Designing a minibinder for the putative translation initiation factor SUI1

The target is a putative eukaryotic translation initiation factor SUI1: MFFGFDTEGIKDPFKQIGSVDNGSSASRIVHIRNHQRNGRKSVTTVQGLEESLDLKKMVRALKKEFSCNGTIIAHAEHGSIIQLQGDKRQDVVKFLEREKLVTPDQIRIHGA

The starting binder is: QIIRMIRESFRNTFELGGSEEFLEQIFEFWLMMLREEGKLTPRIFREARMLYLYWREKIRRANQ

Computed backbone of the complex, before any changes:
Amino acid sequence: MFFGFDTEGIKDPFKQIGSVDNGSSASRIVHIRNHQRNGRKSVTTVQGLEESLDLKKMVRALKKEFSCNGTIIAHAEHGSIIQLQGDKRQDVVKFLEREKLVTPDQIRIHGA
Amino acid sequence: QIIRMIRESFRNTFELGGSEEFLEQIFEFWLMMLREEGKLTPRIFREARMLYLYWREKIRRANQ
């Protein structure tokens, strides 16, 4: 398999898990995932951040703080997605909470 | 359009200082995602690969 990512069943890695968004009209869930292939560096994705955020500035800050590669993927169905090299799930949680961009209930960490 | 999204992703990767290895990871991730969605056609693959090679060369030249 050329891709080298551990996708567990070759599913759309950005498809949101079906959830009922009832009664929480202002709630936004930020999904943090790690995609890994054995013997290769993993990639962390951060999906669901507000469109008003300056994501390039954020990626530059994340890259500096975590000393890793990072980019932004614009997807028509999933919106803008931050990708970081390595398993940065916990580091991203700390960053988002420290900068007060989300509350803990708004974060969903996948695969941990 | 898919090709525009891929182009922008590769441009973002270069502009944010991504390595050649990381660009390859982004390309592979795009191919995986498009295949999972049933949207990876031979034309899209060829165009995405051309964009990948273009930006790979840009990274190589910037690192000389």

All structures and changes in binding described here are computed predictions, not measurements.

1. What is the predicted verdict on Q1N: a help, a hindrance, or neither for binding? Neither, really. Neither glutamine nor the shorter asparagine makes steady contact with the target from the binder's N-terminal tip. The starting design remains the reference, the best so far.

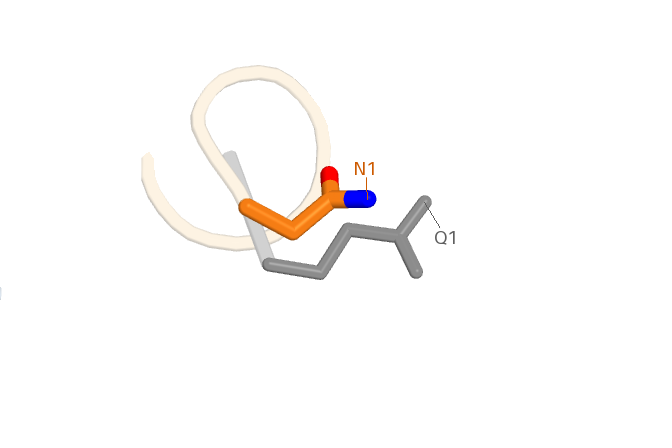
Q1N, with the old side chain gray and the new one orange; target residues would be blue, but none is close enough to be drawn. Here and below, any dashes link polar atoms that lie close in one sampled model; the description keeps to bonds found in a majority of the models.

2. Is F29I expected to increase the binder's affinity? Yes, an increase is expected. In the binder's second helix, Phe29 rests against target Phe5, Pro13, Phe14, His35 and Gln83. Isoleucine trades these for target Val43, while binder Phe22 gains contact with target Gln83. The smaller, branched side chain may let the helix settle better against the target's strands. F29I joins the reference.

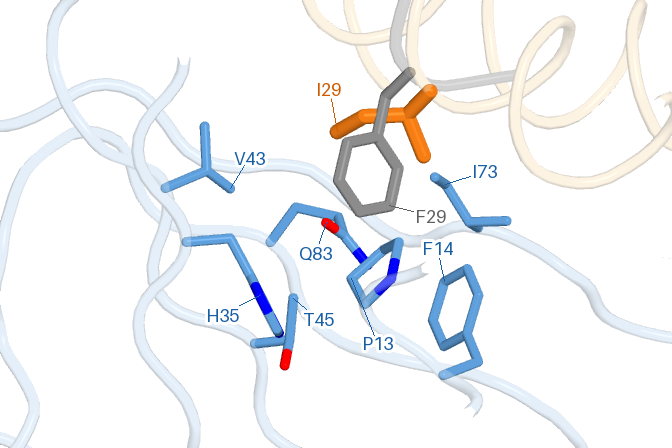
F29I among target residues including Pro13, Phe14, His35, Val43 and Gln83.

3. True or false: relative to the reference, Q25E is predicted to favor binding. False; it would strongly disfavor it. Binder Gln25, in the second helix, hydrogen-bonds to target Gln85 and the backbone of target Lys41. Glutamate loses both bonds and only grazes these residues. The site probably needs the amide's hydrogen-bond donor, which a carboxylate lacks. Gln25 stays.

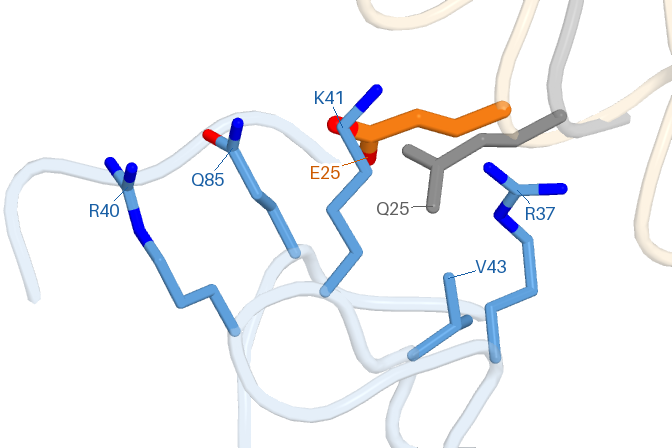
Q25E beside target Arg37, Arg40, Lys41, Val43 and Gln85.

4. Does E36L help predicted binding, hinder it, or do neither? Neither. Binder Glu36, late in the second helix, has no steady partner in the reference, and leucine merely brushes target Ile10 through Pro13. It seems to bury too little surface to matter, and is not kept.

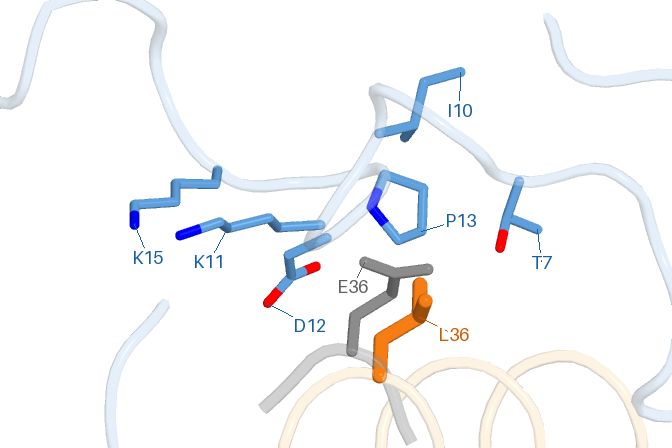
E36L near target Ile10, Lys11, Asp12 and Pro13.

5. Should we expect E21N to raise affinity? No; a large decrease is expected. Binder Glu21, early in the second helix, lies only lightly against target Lys41 and Gln85. Asparagine loses even that, and binder Gln25 loses its hydrogen bond to target Gln85. Such small changes hardly explain the drop, though lost attraction to the lysine may contribute. Glu21 stays.

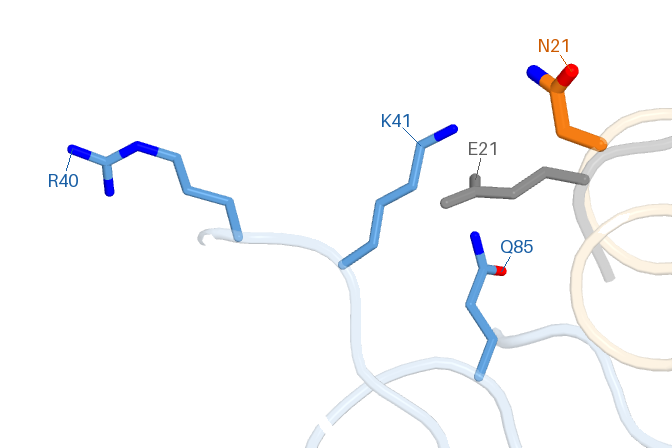
E21N near target Arg40, Lys41 and Gln85.

6. True or false: E24L would improve modelled binding. False; it would be essentially unaffected. Binder Glu24, on the second helix, forms a salt bridge with target Arg40, whereas leucine scarcely reaches that residue. The bridge appears dispensable, as solvent-exposed ion pairs often are. The reference is unchanged.

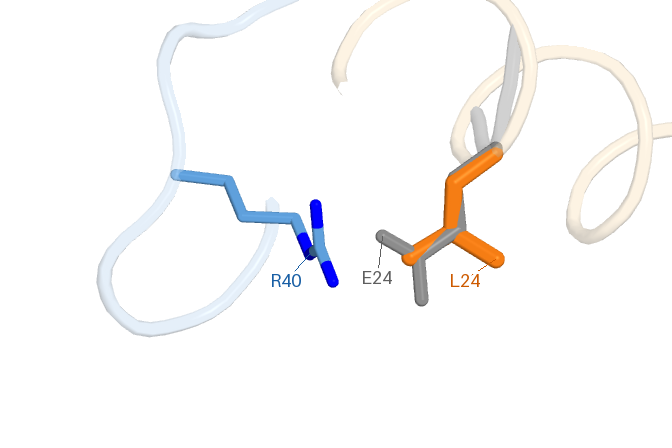
E24L beside target Arg40.

7. What is the predicted verdict on N12L/S19D? A help. In the binder's first helix, Asn12 hydrogen-bonds to target Lys56 and the backbone of target Ile72; leucine nestles against both instead. In the binder's loop, Ser19 has a backbone hydrogen bond to target Asn69, which aspartate reduces to a faint contact. Binder Glu15 also gains a salt bridge with target Arg60. Nonpolar packing may suit position 12, but the two effects cannot be separated. Both mutations are carried forward.

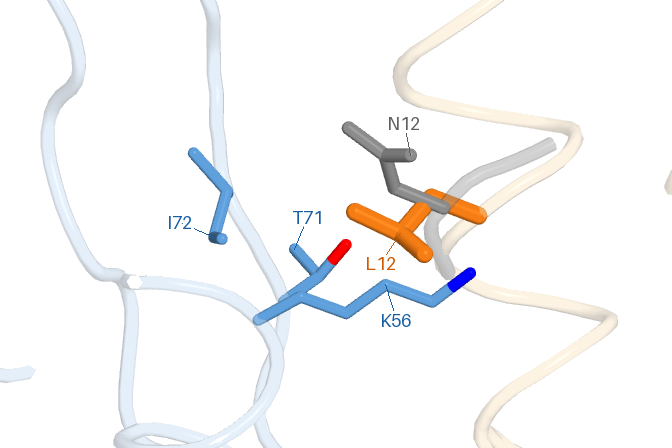
N12L with target Lys56, Thr71 and Ile72.

8. Is E28K expected to strengthen binding? No; a large decrease is expected. From the middle of the second helix, binder Glu28 forms salt bridges with target Arg37 and Arg40. Lysine puts a positive charge beside target Arg37, and binder Glu24 also loses its bridge to target Arg40. Repulsion from this basic patch is the likely cause. Glu28 stays.

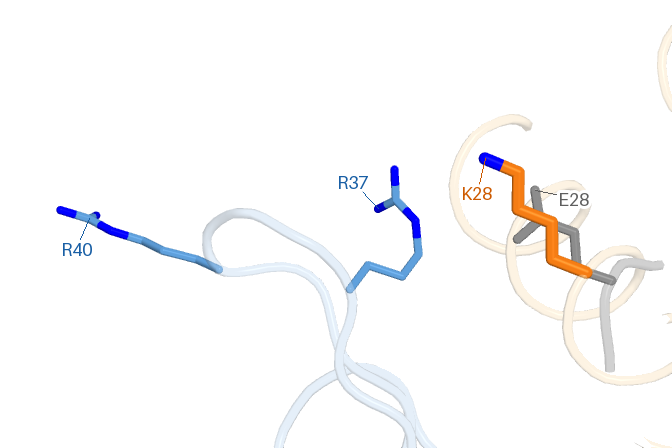
E28K beside target Arg37 and Arg40.

9. True or false: I26V is predicted to favor binding. True. Binder Ile26, in the second helix, presses against target Thr71, Ile73 and Gln83, while valine makes only light contact with Thr71 and Gln83. Binder Ser9, however, gains a hydrogen bond to the backbone of target Ala74, and binder Thr13 and Leu16 gain contact with target Thr71 and Val59, respectively. Trimming one carbon may let the first helix sit better. I26V enters the reference.

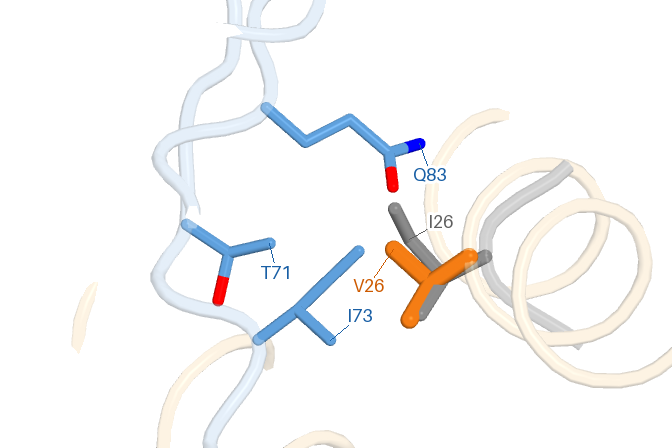
I26V facing target Thr71, Ile73 and Gln83.

10. Is G18N/E37D predicted to help, hinder, or make no difference? It helps. In the binder's loop, Gly18 only skims target Asn69; asparagine lies against it and hydrogen-bonds to target Lys63 and the backbone of target Gly70. Binder Gly17 and Asp19 gain backbone hydrogen bonds too. At the end of the second helix, Asp37 keeps the hydrogen bond Glu37 makes to target His78, but no longer crowds the like charge of target Glu77. A better-anchored loop, less repulsion, or both could be responsible. Both mutations are kept.

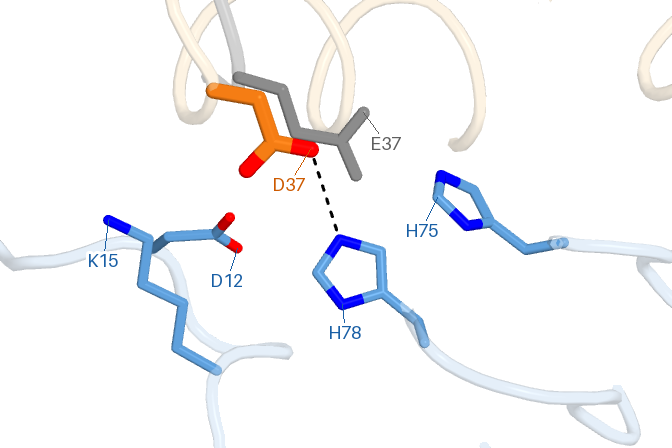
E37D with target Asp12, Lys15, His75 and His78.

11. Is an increase in affinity expected from W30S? No; no real change is expected. Binder Trp30, in the second helix, covers target Ile73 and His75, whereas serine just grazes Ile73. Other binder residues may compensate: Ser9 meets target Ile73, Met33 reaches target Ile81, and Asp37 hydrogen-bonds to target His75. The reference retains Trp30.

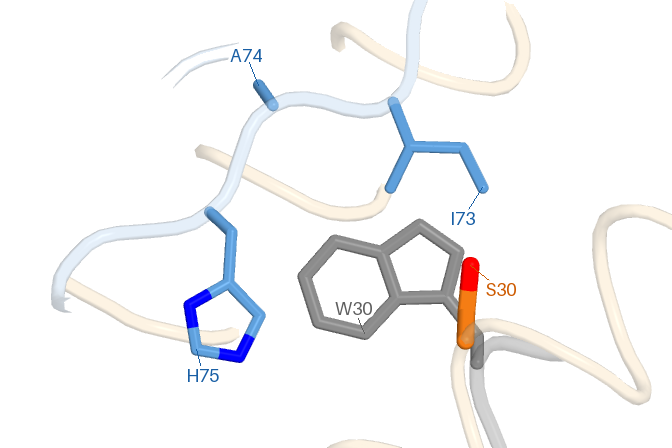
W30S beside target Ile73, Ala74 and His75.

12. True or false: E28D/L31Y would favor binding in the prediction. False; binding would be about the same. In the second helix, binder Asp28 gives up the salt bridge Glu28 makes with target Arg37 and meets target Phe3 and Phe5. Binder Leu31 has no steady partner, while tyrosine reaches target Phe3. The new contacts may offset the lost bridge, or neither may matter much. Neither mutation is kept.

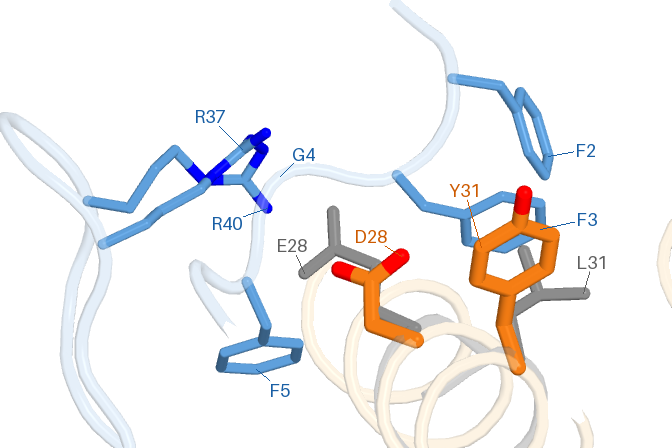
E28D/L31Y near target Phe3, Phe5, Arg37 and Arg40.

13. How does S9D fare in predicted binding: help, hindrance, or neither? A serious hindrance. Aspartate keeps the hydrogen bond from binder Ser9 to the backbone of target Ala74, and adds contact with target Ile73 and Ala74. Yet farther along the first helix, binder Thr13 loses its backbone hydrogen bond to target Thr71, and binder Glu15 its salt bridge with target Arg60. A larger, charged group against this nonpolar stretch probably displaces the helix. Ser9 stays.

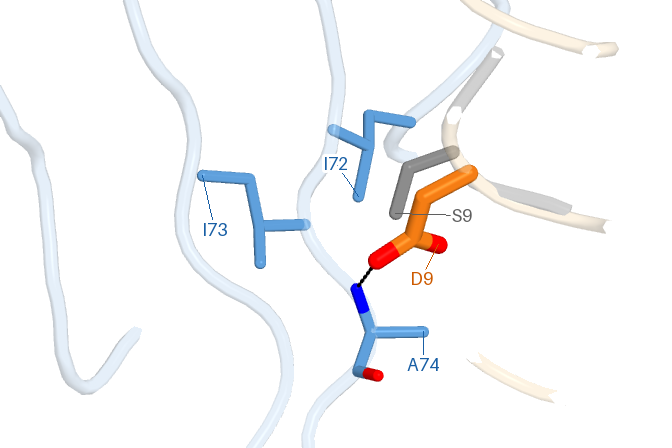
S9D against target Ile72, Ile73 and Ala74.

14. Is N18F/R35E expected to increase affinity? No; a large decrease is expected. Binder Asn18 ties the loop to target Lys63, Asn69 and Gly70, while binder Arg35, in the second helix, has no steady partner. The mutant cannot be placed reliably on the target, so its contacts are unknown. Phenylalanine cannot supply the amide's hydrogen bonds, making it a plausible cause, but the charge reversal could also contribute. Both mutations are dropped.

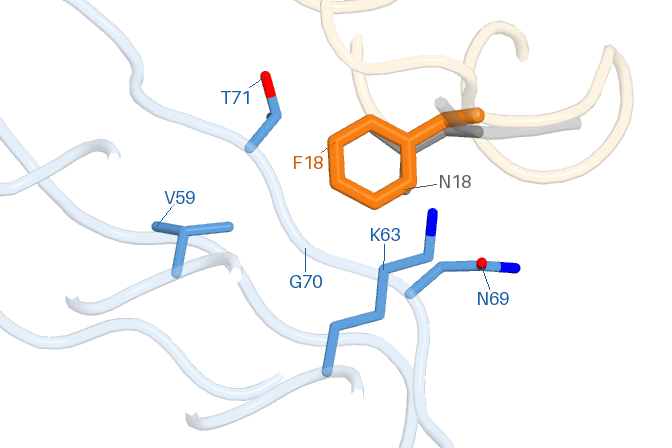
N18F near target Val59, Lys63, Asn69, Gly70 and Thr71.

15. True or false: E28W is predicted to bind better than the reference. False; binding would hardly change. Tryptophan loses the salt bridge from binder Glu28 to target Arg37 but lies against target His35 and Arg37, and binder Glu24 picks up a bridge to that arginine. Together with the lysine and aspartate designs, this suggests that avoiding positive charge at position 28 matters more than keeping its bridge. Glu28 remains.

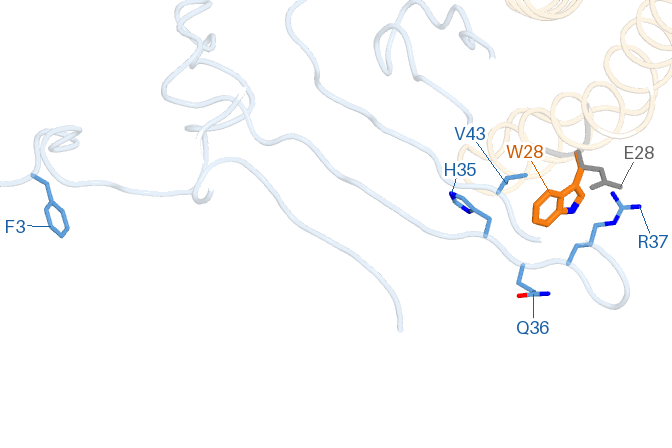
E28W with target Phe3, His35, Arg37 and Val43.

16. What is the predicted verdict on L16F/F22L? A major hindrance. At the end of the binder's first helix, Phe16 keeps the contacts Leu16 makes with target Lys63, Thr71 and Ile72, but trades Arg60 for Lys56 and Val59. In the second helix, Leu22 still meets target Asn69 through Thr71 but, unlike Phe22, misses Gln83 through Gln85. Binder Gly17 and Asn18 lose their hydrogen bonds to target Lys63. Crowding at 16, lost coverage at 22, or both may be to blame. Neither mutation is kept.

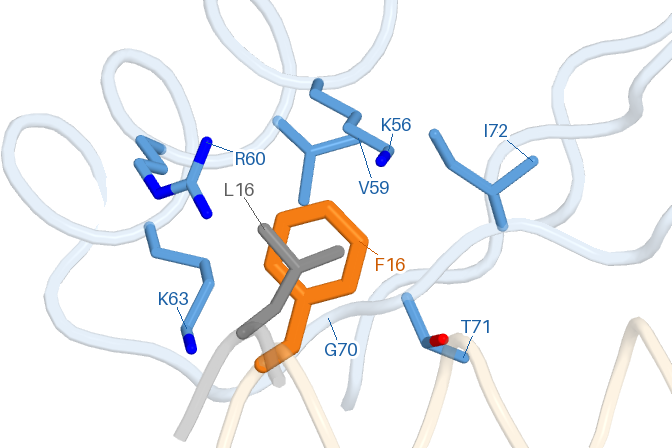
L16F among target residues including Lys56, Val59, Arg60, Lys63, Thr71 and Ile72.

The best design overall carries N12L/G18N/S19D/I26V/F29I/E37D and is predicted to bind far better than the starting binder, with a confidently modelled interface.

Its sequence is: QIIRMIRESFRLTFELGNDEEFLEQVFEIWLMMLREDGKLTPRIFREARMLYLYWREKIRRANQ

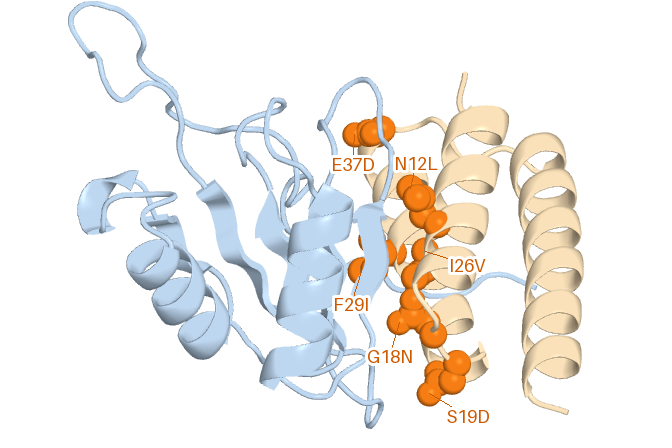
The final complex, with the target pale blue, the binder pale orange, and side chains that differ from the start as orange spheres.

What, then, does this target want? The predictions favor two helices laid over its strands, centered on target Thr71 through Ile73. In the binder's first helix, they favor a small, uncharged Ser9 by target Ala74, with Thr13 hydrogen-bonding to target Thr71 and leucines at 12 and 16 against target Ile72. In the binder's loop, polar Asn18 links target Lys63, Asn69 and Gly70. In the second helix, aromatic Phe22 spans target Asn69 through Thr71 and Gln83 through Gln85, Gln25 offers an amide to the backbone of target Lys41, and compact, branched side chains suit positions 26 and 29. Binder Glu21 pairs with target Lys41, and binder Asp37 with target His78. Binder Thr13 is never varied, and positions 12, 16, 18, 19, 22 and 37 change only in pairs, so their individual roles are less certain.

The predictions disfavor aspartate at binder position 9, glutamate at 25, asparagine at 21, and positive charge at 28 beside the target's arginines, as well as N18F/R35E and L16F/F22L. Binder positions 1, 24, 30 and 36 tolerate the mutations tried. Overall, predicted binding appears to depend more on how the helices and loop sit than on how many residues one side chain touches.